The target is an actinomycete acetyltransferase of the GNAT family, whose members typically transfer acetyl groups from acetyl-CoA.

Target sequence: MQDEVREAAGIWARAKAHRDQSPEDTVEQTTPGILRRLSLEGAELFLARQDGRAVGFALVAPRPQTLEVFYLAVDPEAWGSGVGTRLLREVDEHARTIGRDTLELWVIADNDRAIGVYERAGWVATDEVQVDAGRLERRFLRHLR

Its binding site combines an exposed strand edge with a neighbouring cleft lined by aromatic and basic side chains.

The starting minibinder, 63 residues long: VDDELRWLKELLKNGVRVSRFRRRKGGRIYFYRMWLDENGEPVAEFIKEEPDEDDDDDSSRFN

Folding the sequences together gives this model.
């Protein structure tokens, strides 16, 4: 768990820096947000590996009616290799295991690449948005079955 | 006054689909409903506020 948290923190630092075209945060800077979400009741961390190296992760926790995805990140160097799709399938299976037939996530509204990935995986945009840290985010839902 | 609300109203006026908006501030979540009125002008109406049990200093965690 500690090693996996460190791996996820590193992936997020690189992914966020690439997305935002900004200096990369340290692992120490990205770790607290991951730990806070892992402390939620029923939280789960899923790592994806290529050749033994962690290249993506998802972090989820149940809400009263849904499973919420709080992180889904793929190392930019591993884009286009199916890692994001594999993680989304693992998350779907987890939702089924815990008895949630609906999943939710919030994505930056103009992140067309990520939105394309989610839509191909059966996620549907809603009319609900939020602003968090100066960013517009849109709520997406996925209904299993 | 509120740049976020002005921005959202402009998006709505230009055809971007938004009917609900939430804002996270000061440990609370503020909920609004948005629409275009009969004159085509964007309107927002405050609905409620709730405690933000999920307050976090990271923006969207997706790439």
């Amino acid at each position: 768990m500690q090693d996996e948290v460190r791996e996820a923190a590193g992936i997020w630092a690189r992914a966020k820096a690439h997305r935002d075209q900004s200096p990369e945060d340290t692992v120490e800077q990205t770790t607290p947000g991951i730990l806070r979400r892992l402390s939620l009741e029923g939280a789960e961390l899923f790592l994806a590996r290529q050749d033994g190296r962690a290249v993506g992760f998802a972090l989820v926790a149940p809400r009263p009616q849904t499973l919420e995805v709080f992180y889904l990140a793929v190392d930019p160097e591993a884009w286009g290799s199916g890692v994001g799709t594999r993680l989304l399938r693992e998350v779907d299976e987890h939702a089924r295991t815990i008895g949630r037939d609906t999943l939710e996530l919030w994505v930056i509204a103009d992140n067309d690449r990520a939105i394309g990935v989610y839509e191909r995986a059966g996620w549907v945009a809603t009319d609900e948005v939020q602003v968090d840290a100066g960013r517009l985010e849109r709520r997406f839902l996925r209904h299993l079955r | 006054v509120d740049d976020e609300l002005r921005w959202l109203k402009e998006l709505l006026k230009n055809g971007v689909r938004v009917s609900r908006f939430r804002r996270r501030k000061g440990g609370r979540i503020y909920f609004y409903r948005m629409w275009l009125d009969e004159n085509g002008e964007p309107v927002a109406e405050f609905i409620k506020e709730e405690p933000d049990e999920d307050d976090d200093d990271d923006s969207s965690r997706f790439n």

Binder residues 17 to 24 run along the target's D127 to V131 edge, while the binder's first helix rests on target V131 and L136. The binder's acidic tail, residues 54 to 63, passes target R36 and R37 and reaches into the cleft around W12, Y71 and Y118. All structures and outcomes here come from comparing computed models, not from measurement.

## Round 1: R61I

With the starting design as the baseline, R61I keeps predicted affinity about level. In the binder's tail, R61 lies against target W12 and Y71 and shares a backbone hydrogen bond with L72. Isoleucine retains only the Y71 contact, which suggests the others are dispensable. The start remains the current lead.

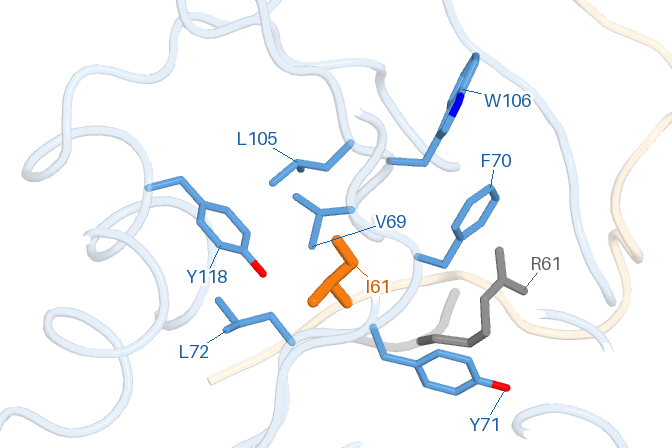
R61I near target F70, Y71 and L72, with the old side chain gray, the new one orange and target residues blue. Throughout, dashed lines are the polar contacts of just the one model drawn; the discussion ignores those that don't recur across predictions.

## Round 2: D58Y and F62W

The computed verdict on D58Y with F62W is inconsequential. Tyrosine gives up the aspartate's salt bridge to target K16 and hydrogen bond to Y71. Tryptophan still meets target L72 and Y118 but exchanges the phenylalanine's other neighbours for A114 and V117. These tail swaps may each be mild or may cancel, and neither is kept.

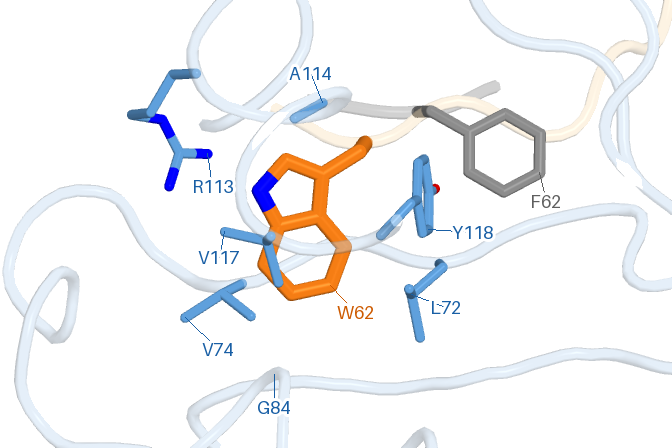
F62W among target L72, A114, V117 and Y118.

## Round 3: L11F

The predicted consequence of L11F is weakened binding. L11, in the binder's first helix, only grazes target L136. The variant cannot be placed reliably on the target, so crowding by the larger ring is just one possible explanation. Leucine stays.

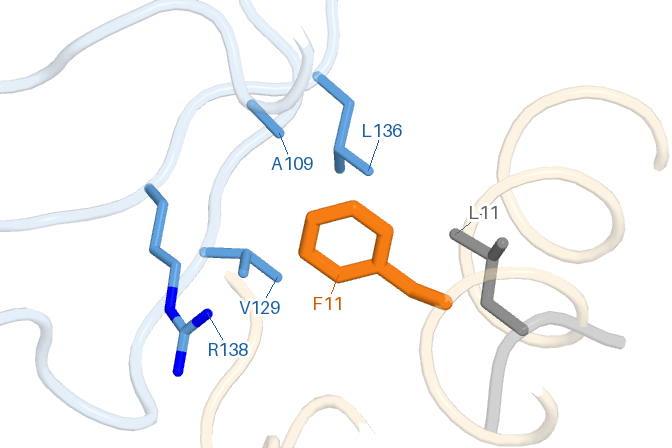
L11F beside target V129, L136 and R138.

## Round 4: D56Q

The modelled effect of D56Q on binding is neutral. The tail aspartate forms salt bridges with target R36 and R37, and glutamine rests against both without a charge. This ion pairing seems to add little, as is common at a protein surface. The current lead stands.

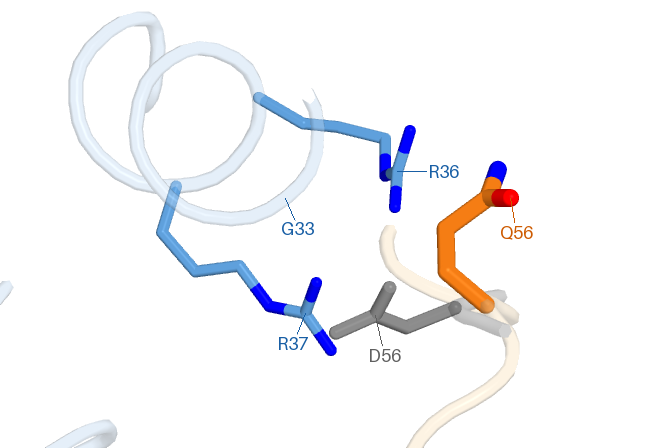
D56Q near target G33, R36 and R37.

## Round 5: L11A

Placed in the current lead, L11A leaves predicted binding about where it was and is set aside. Alanine loses the faint contact with target L136. Together with round 3, this suggests that the helix position contributes little directly and accepts a smaller side chain more readily than a bulkier one.

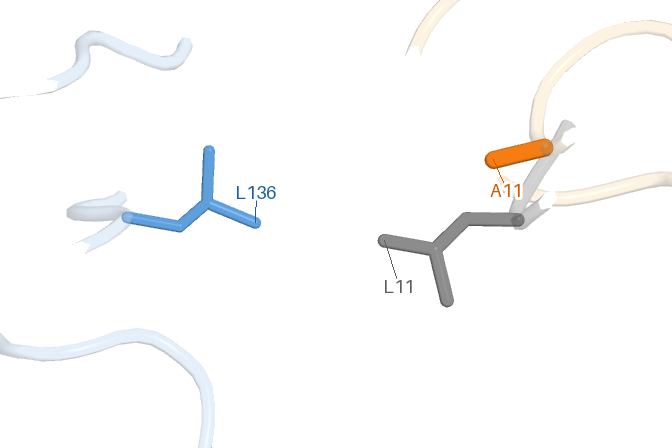
L11A opposite target L136.

## Round 6: V18I and F62A

Relative to the current lead, V18I with F62A greatly raises predicted affinity, and both swaps are carried forward. In the loop before the binder's first strand, isoleucine covers target V129 as valine did, with one more carbon. In the tail, alanine sheds most of the phenylalanine's broad packing, keeps target Y118 and gains a backbone hydrogen bond with W106.

Elsewhere, binder L8 now reaches target V131, while binder N63 loses its hydrogen bond to the target's V74 backbone. Better hydrophobic cover of the strand or an easier fit for the tail could explain the gain, but neither swap is tested alone.

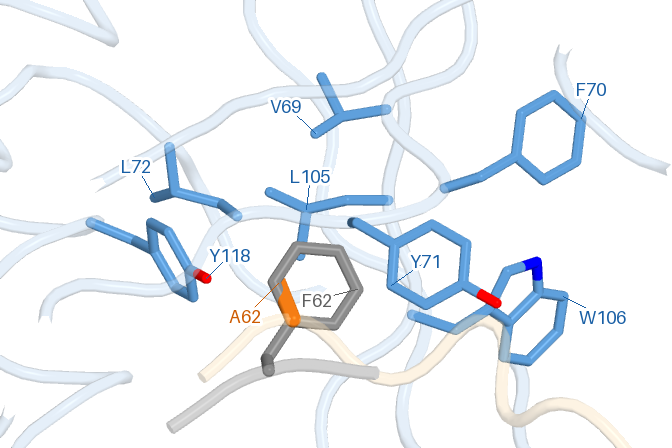
F62A among target V69, L72, W106 and Y118.

## Round 7: D55P

The D55P variant is predicted to be beneficial and becomes the current lead. The tail aspartate has no lasting target partner, and proline merely brushes target R36. Farther along, binder S60 gains contact with target E137, and binder R61 with target F70. Proline restricts backbone rotation, so it may help by shaping the tail.

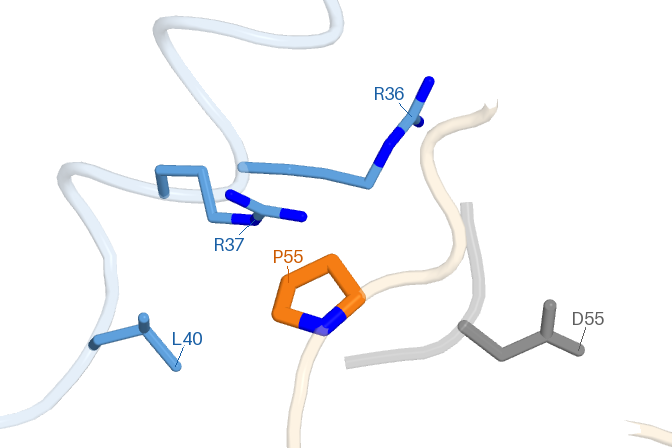
D55P near target R36, R37 and L40.

## Round 8: I18N and R61F

The expected consequence of I18N with R61F is greatly weakened binding, and both are dropped. Beforehand, binder I18 covers target V129, and binder R61 lies on target F70 and Y71. The variant has no dependable bound arrangement to inspect. Putting a polar amide against valine is a plausible cost, though the new ring may also contribute.

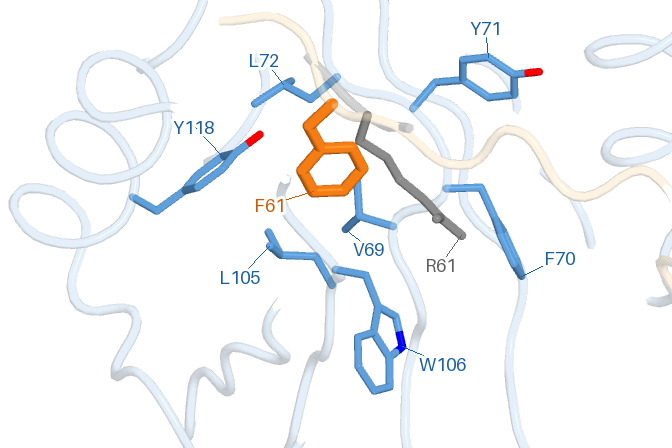
R61F with target F70, Y71 and W106.

## Round 9: A62L and N63Q

A62L and N63Q together have a neutral effect on modelled binding. Where alanine makes only glancing contacts, leucine settles against target W12, A15 and R19 and bonds to the A73 backbone. Glutamine trades the asparagine's backbone hydrogen bonds with target L72 and R113 for packing against A114 and V117. The tail's tip apparently has several comparable arrangements, and neither swap is retained.

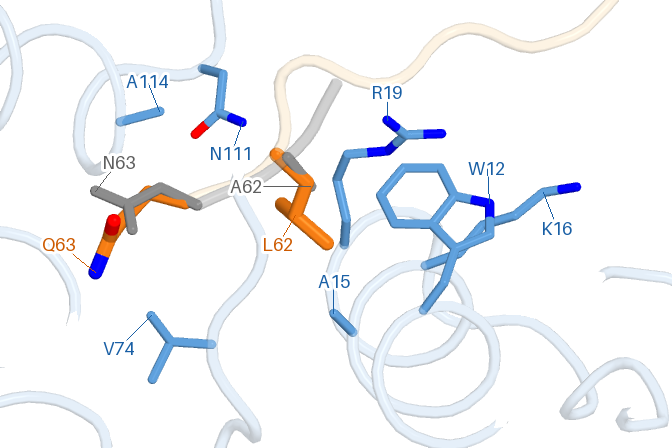
A62L and N63Q near target W12, A15, R19 and A114.

## Round 10: D57L

Introducing D57L leaves computed binding essentially unmoved. The aspartate skims target R37 and D132, whereas leucine lies against R37. Meanwhile, binder R22, S60 and R61 lose packing with target Q130, E137 and F70, respectively, possibly offsetting the local gain. Aspartate stays.

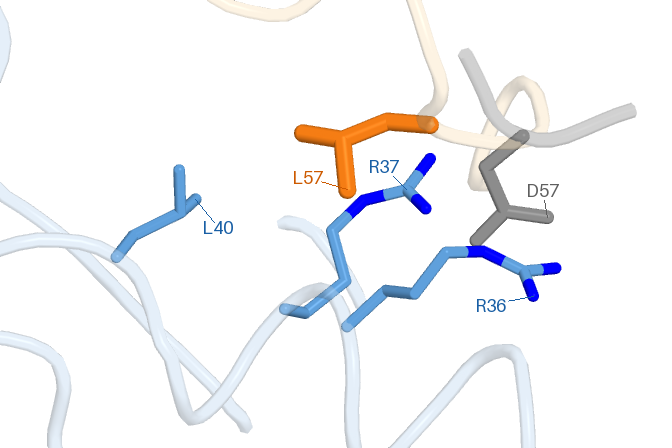
D57L near target R36, R37 and L40, with the old binder overlaid on the new pose.

## Round 11: R17Y

Against the current lead, R17Y sharply lowers predicted affinity and is rejected. Binder R17, in the loop leading into the first strand, rests on target D127, forms a salt bridge with it and makes a backbone hydrogen bond to R138. The variant's placement is too uncertain to read, but tyrosine cannot supply that positive charge, a likely reason for the loss.

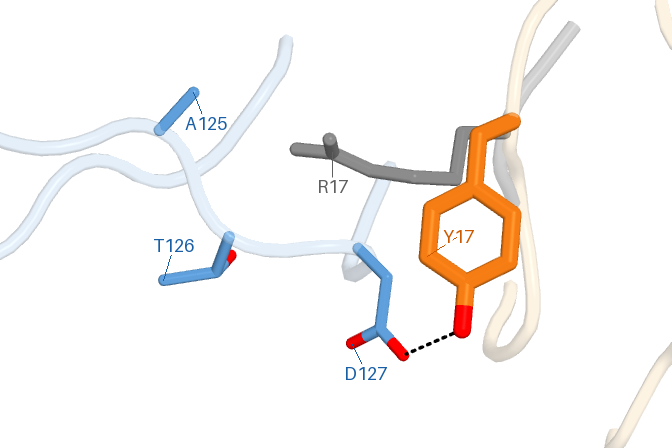
R17Y beside target A125, T126 and D127.

## Round 12: D56Q

Tried in the current lead, D56Q is again predicted to be inconsequential and is not adopted. Here the aspartate hardly reaches target R36, while glutamine makes a backbone hydrogen bond to it. Binder S60 and R61 lose contact with target E137 and Y71, respectively. The charge looks optional in both backgrounds.

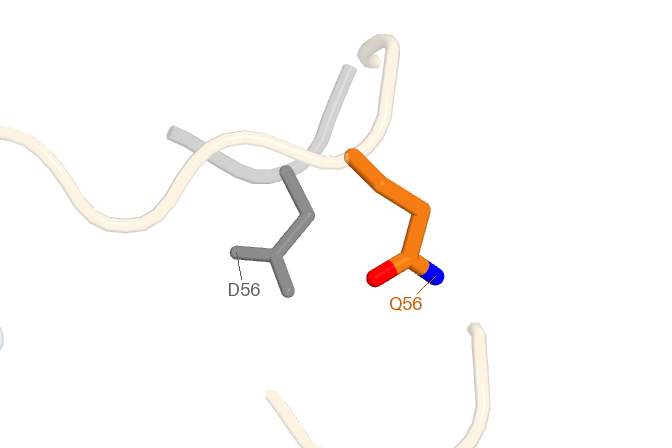
D56Q, with no target residue close enough to be drawn.

## Round 13: R22E and D58L

R22E with D58L results in much weaker predicted binding, so neither is kept. On the binder's first strand, glutamate preserves the arginine's contact with target W106 and backbone bond with V129, but loses Q130. It gains a salt bridge to target R139 while sitting near the negative E128. Position 58 makes only light contacts before and after.

Binder R17 also loses its salt bridge to target D127. Repulsion that unsettles the strand is a reasonable reading, although a cost from D58L cannot be excluded.

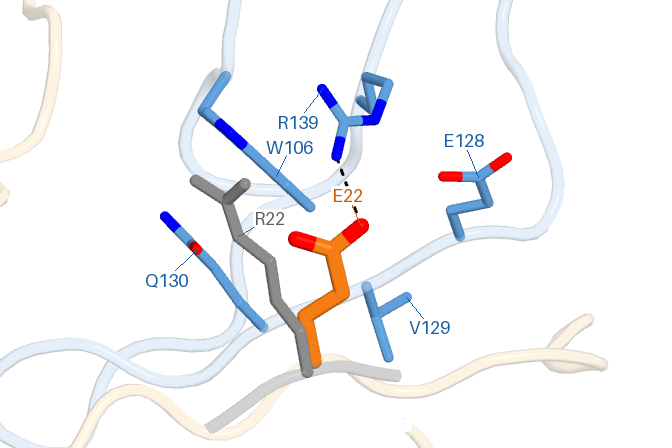
R22E among target W106, E128, Q130 and R139.

## Round 14: E4R and R17N

The modelled effect of E4R with R17N is strongly negative, and the current lead stands. Helix position 4 touches target V131 with either side chain. Asparagine at 17 keeps the backbone bond to target R138 but loses both the packing and the salt bridge with D127.

Binder S19 and R20 pick up contacts with that aspartate, while binder L8 and L11 lose theirs with target V131 and L136. The result fits round 11 in pointing to R17, though the helix swap may share responsibility.

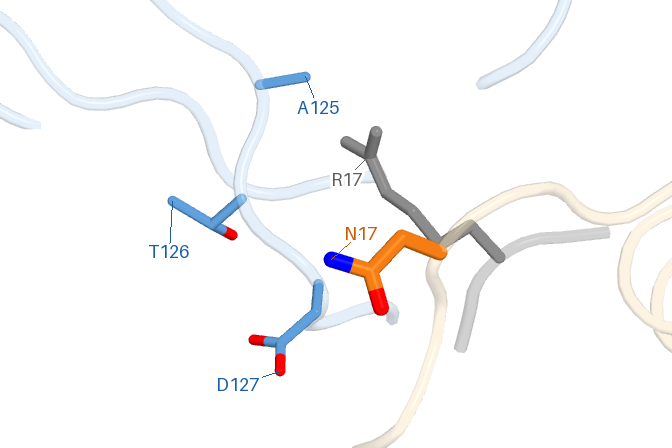
R17N beside target A125, T126 and D127.

## Round 15: E4K and R61E

Placed in the current lead, E4K and R61E cause a large unfavorable shift in predicted binding and are discarded. Binder E4 originally touches target V131, and binder R61 lies on target F70 and Y71, near the like charge of R37. No reliable complex emerges after the two charge reversals, so contacts cannot show which matters.

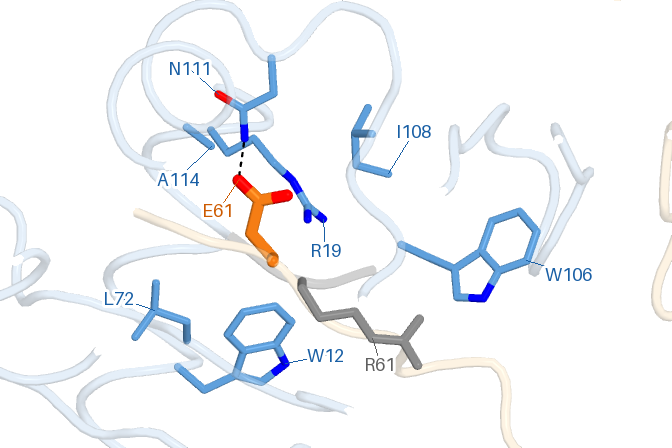
R61E with target W12, R19, L72 and W106.

## Round 16: F31Y and R61V

F31Y with R61V keeps expected affinity near baseline, and neither is carried forward. Either ring at position 31, on the binder's second strand, only brushes target E128. Valine at 61 meets target W12 and R19 in place of F70 and Y71. As in round 1, a branched hydrophobic residue seems acceptable there.

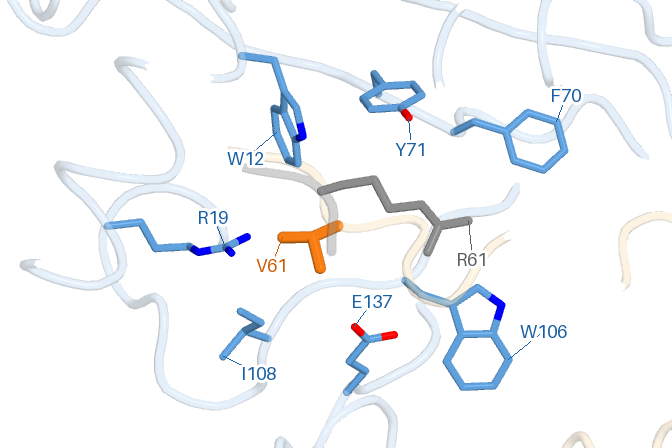
R61V among target W12, R19, F70 and Y71.

## Round 17: D54W

The computed verdict on D54W is that it makes little difference. The tail aspartate pairs with target R37 and touches F70, but also sits near the negative E68. Tryptophan instead leans on target L40 and R63, and binder R20 loses its salt bridge to target E128. The exchanges appear to balance, and aspartate stays.

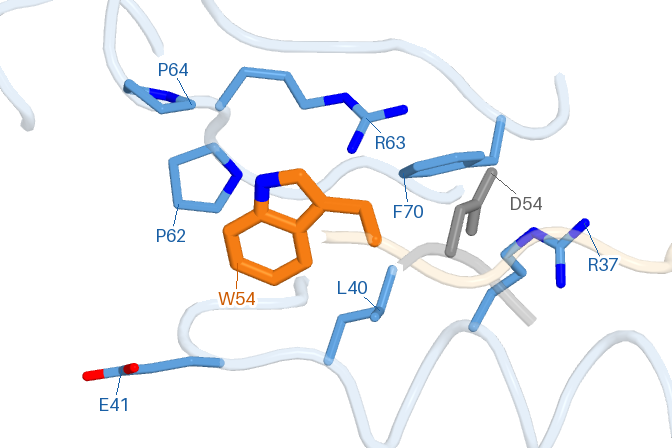
D54W near target R37, L40, R63 and F70.

## Round 18: R23I

The predicted consequence of R23I is strengthened binding, and the swap joins the current lead. Arginine at this first-strand position has no stable target contact, and isoleucine only just reaches target V131. Its binder neighbour R22, however, gains a backbone hydrogen bond with target V131 and a salt bridge with E128, while losing a hydrogen bond to Q130 and approaching the positive R139.

Binder E4 and L11 also lose contact with target V131 and L136. Beta-branched residues favor strand geometry, so the benefit may come from extended backbone pairing.

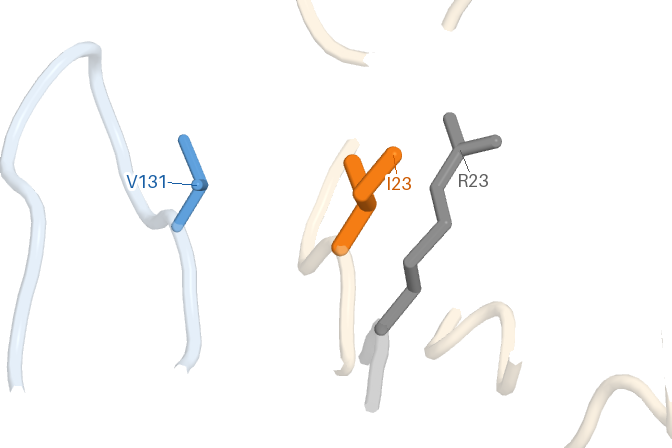
R23I beside target V131.

## Round 19: R20H

The effect of R20H on predicted binding is neutral, so arginine stays. Histidine preserves this strand position's backbone bonds with target D127 and V129 and its packing against E128. It removes both a salt bridge to E128 and a like-charge approach to target R139, changes that may cancel.

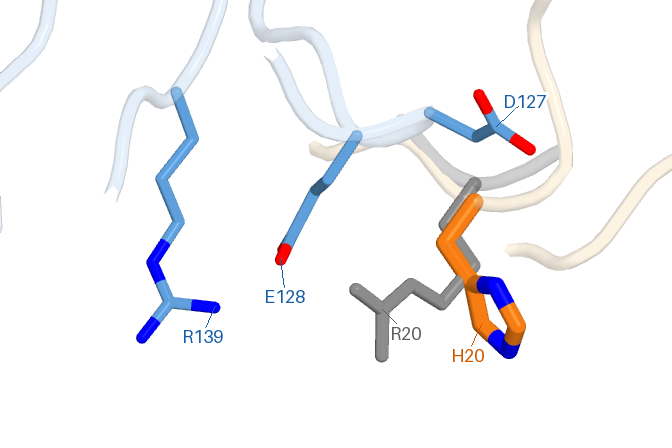
R20H near target D127, E128 and R139.

## The final design

The best design overall is the one from round 18, carrying V18I, R23I, D55P and F62A. It is predicted to bind far better than the start, and its interface is modelled with confidence.

Final sequence: VDDELRWLKELLKNGVRISRFRIRKGGRIYFYRMWLDENGEPVAEFIKEEPDEDPDDDSSRAN

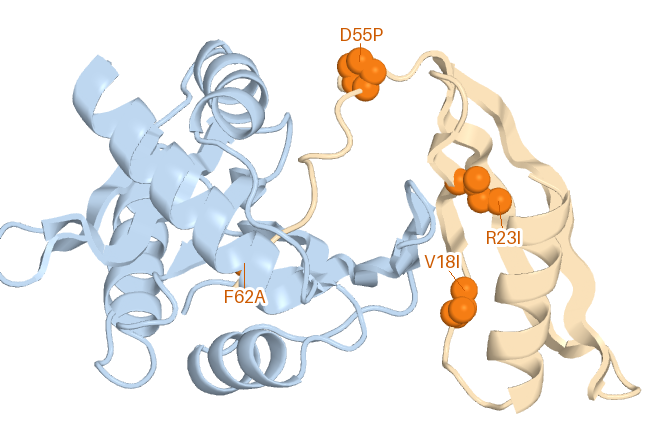
The final complex, with the target pale blue, the binder pale orange and the side chains changed by V18I, R23I, D55P and F62A as orange spheres.

## What this target wants

The predictions favor a binder whose residues 19 to 24 pair backbone to backbone with target D127 to V131. They favor arginine at binder position 17 beside target D127, and probably at 22 beside target W106 and E128. Isoleucine suits binder position 23, while 20 accepts arginine or histidine. Hydrophobic binder residues W7, L8, I18 and F21 cover the target's V129, V131 and L136 patch.

The binder's tail is more permissive. Proline is favored at 55, and alanine at 62 is favored in combination with I18. The aspartates at 54, 56 and 57 can each be replaced with little predicted change, despite the target arginines nearby.

In the binder, the predictions argue against replacing R17 or putting phenylalanine at 11. With less certainty, because the evidence comes from paired swaps, they also discourage a polar residue at 18, an acid at 22, a positive charge at 4, and glutamate or phenylalanine at 61.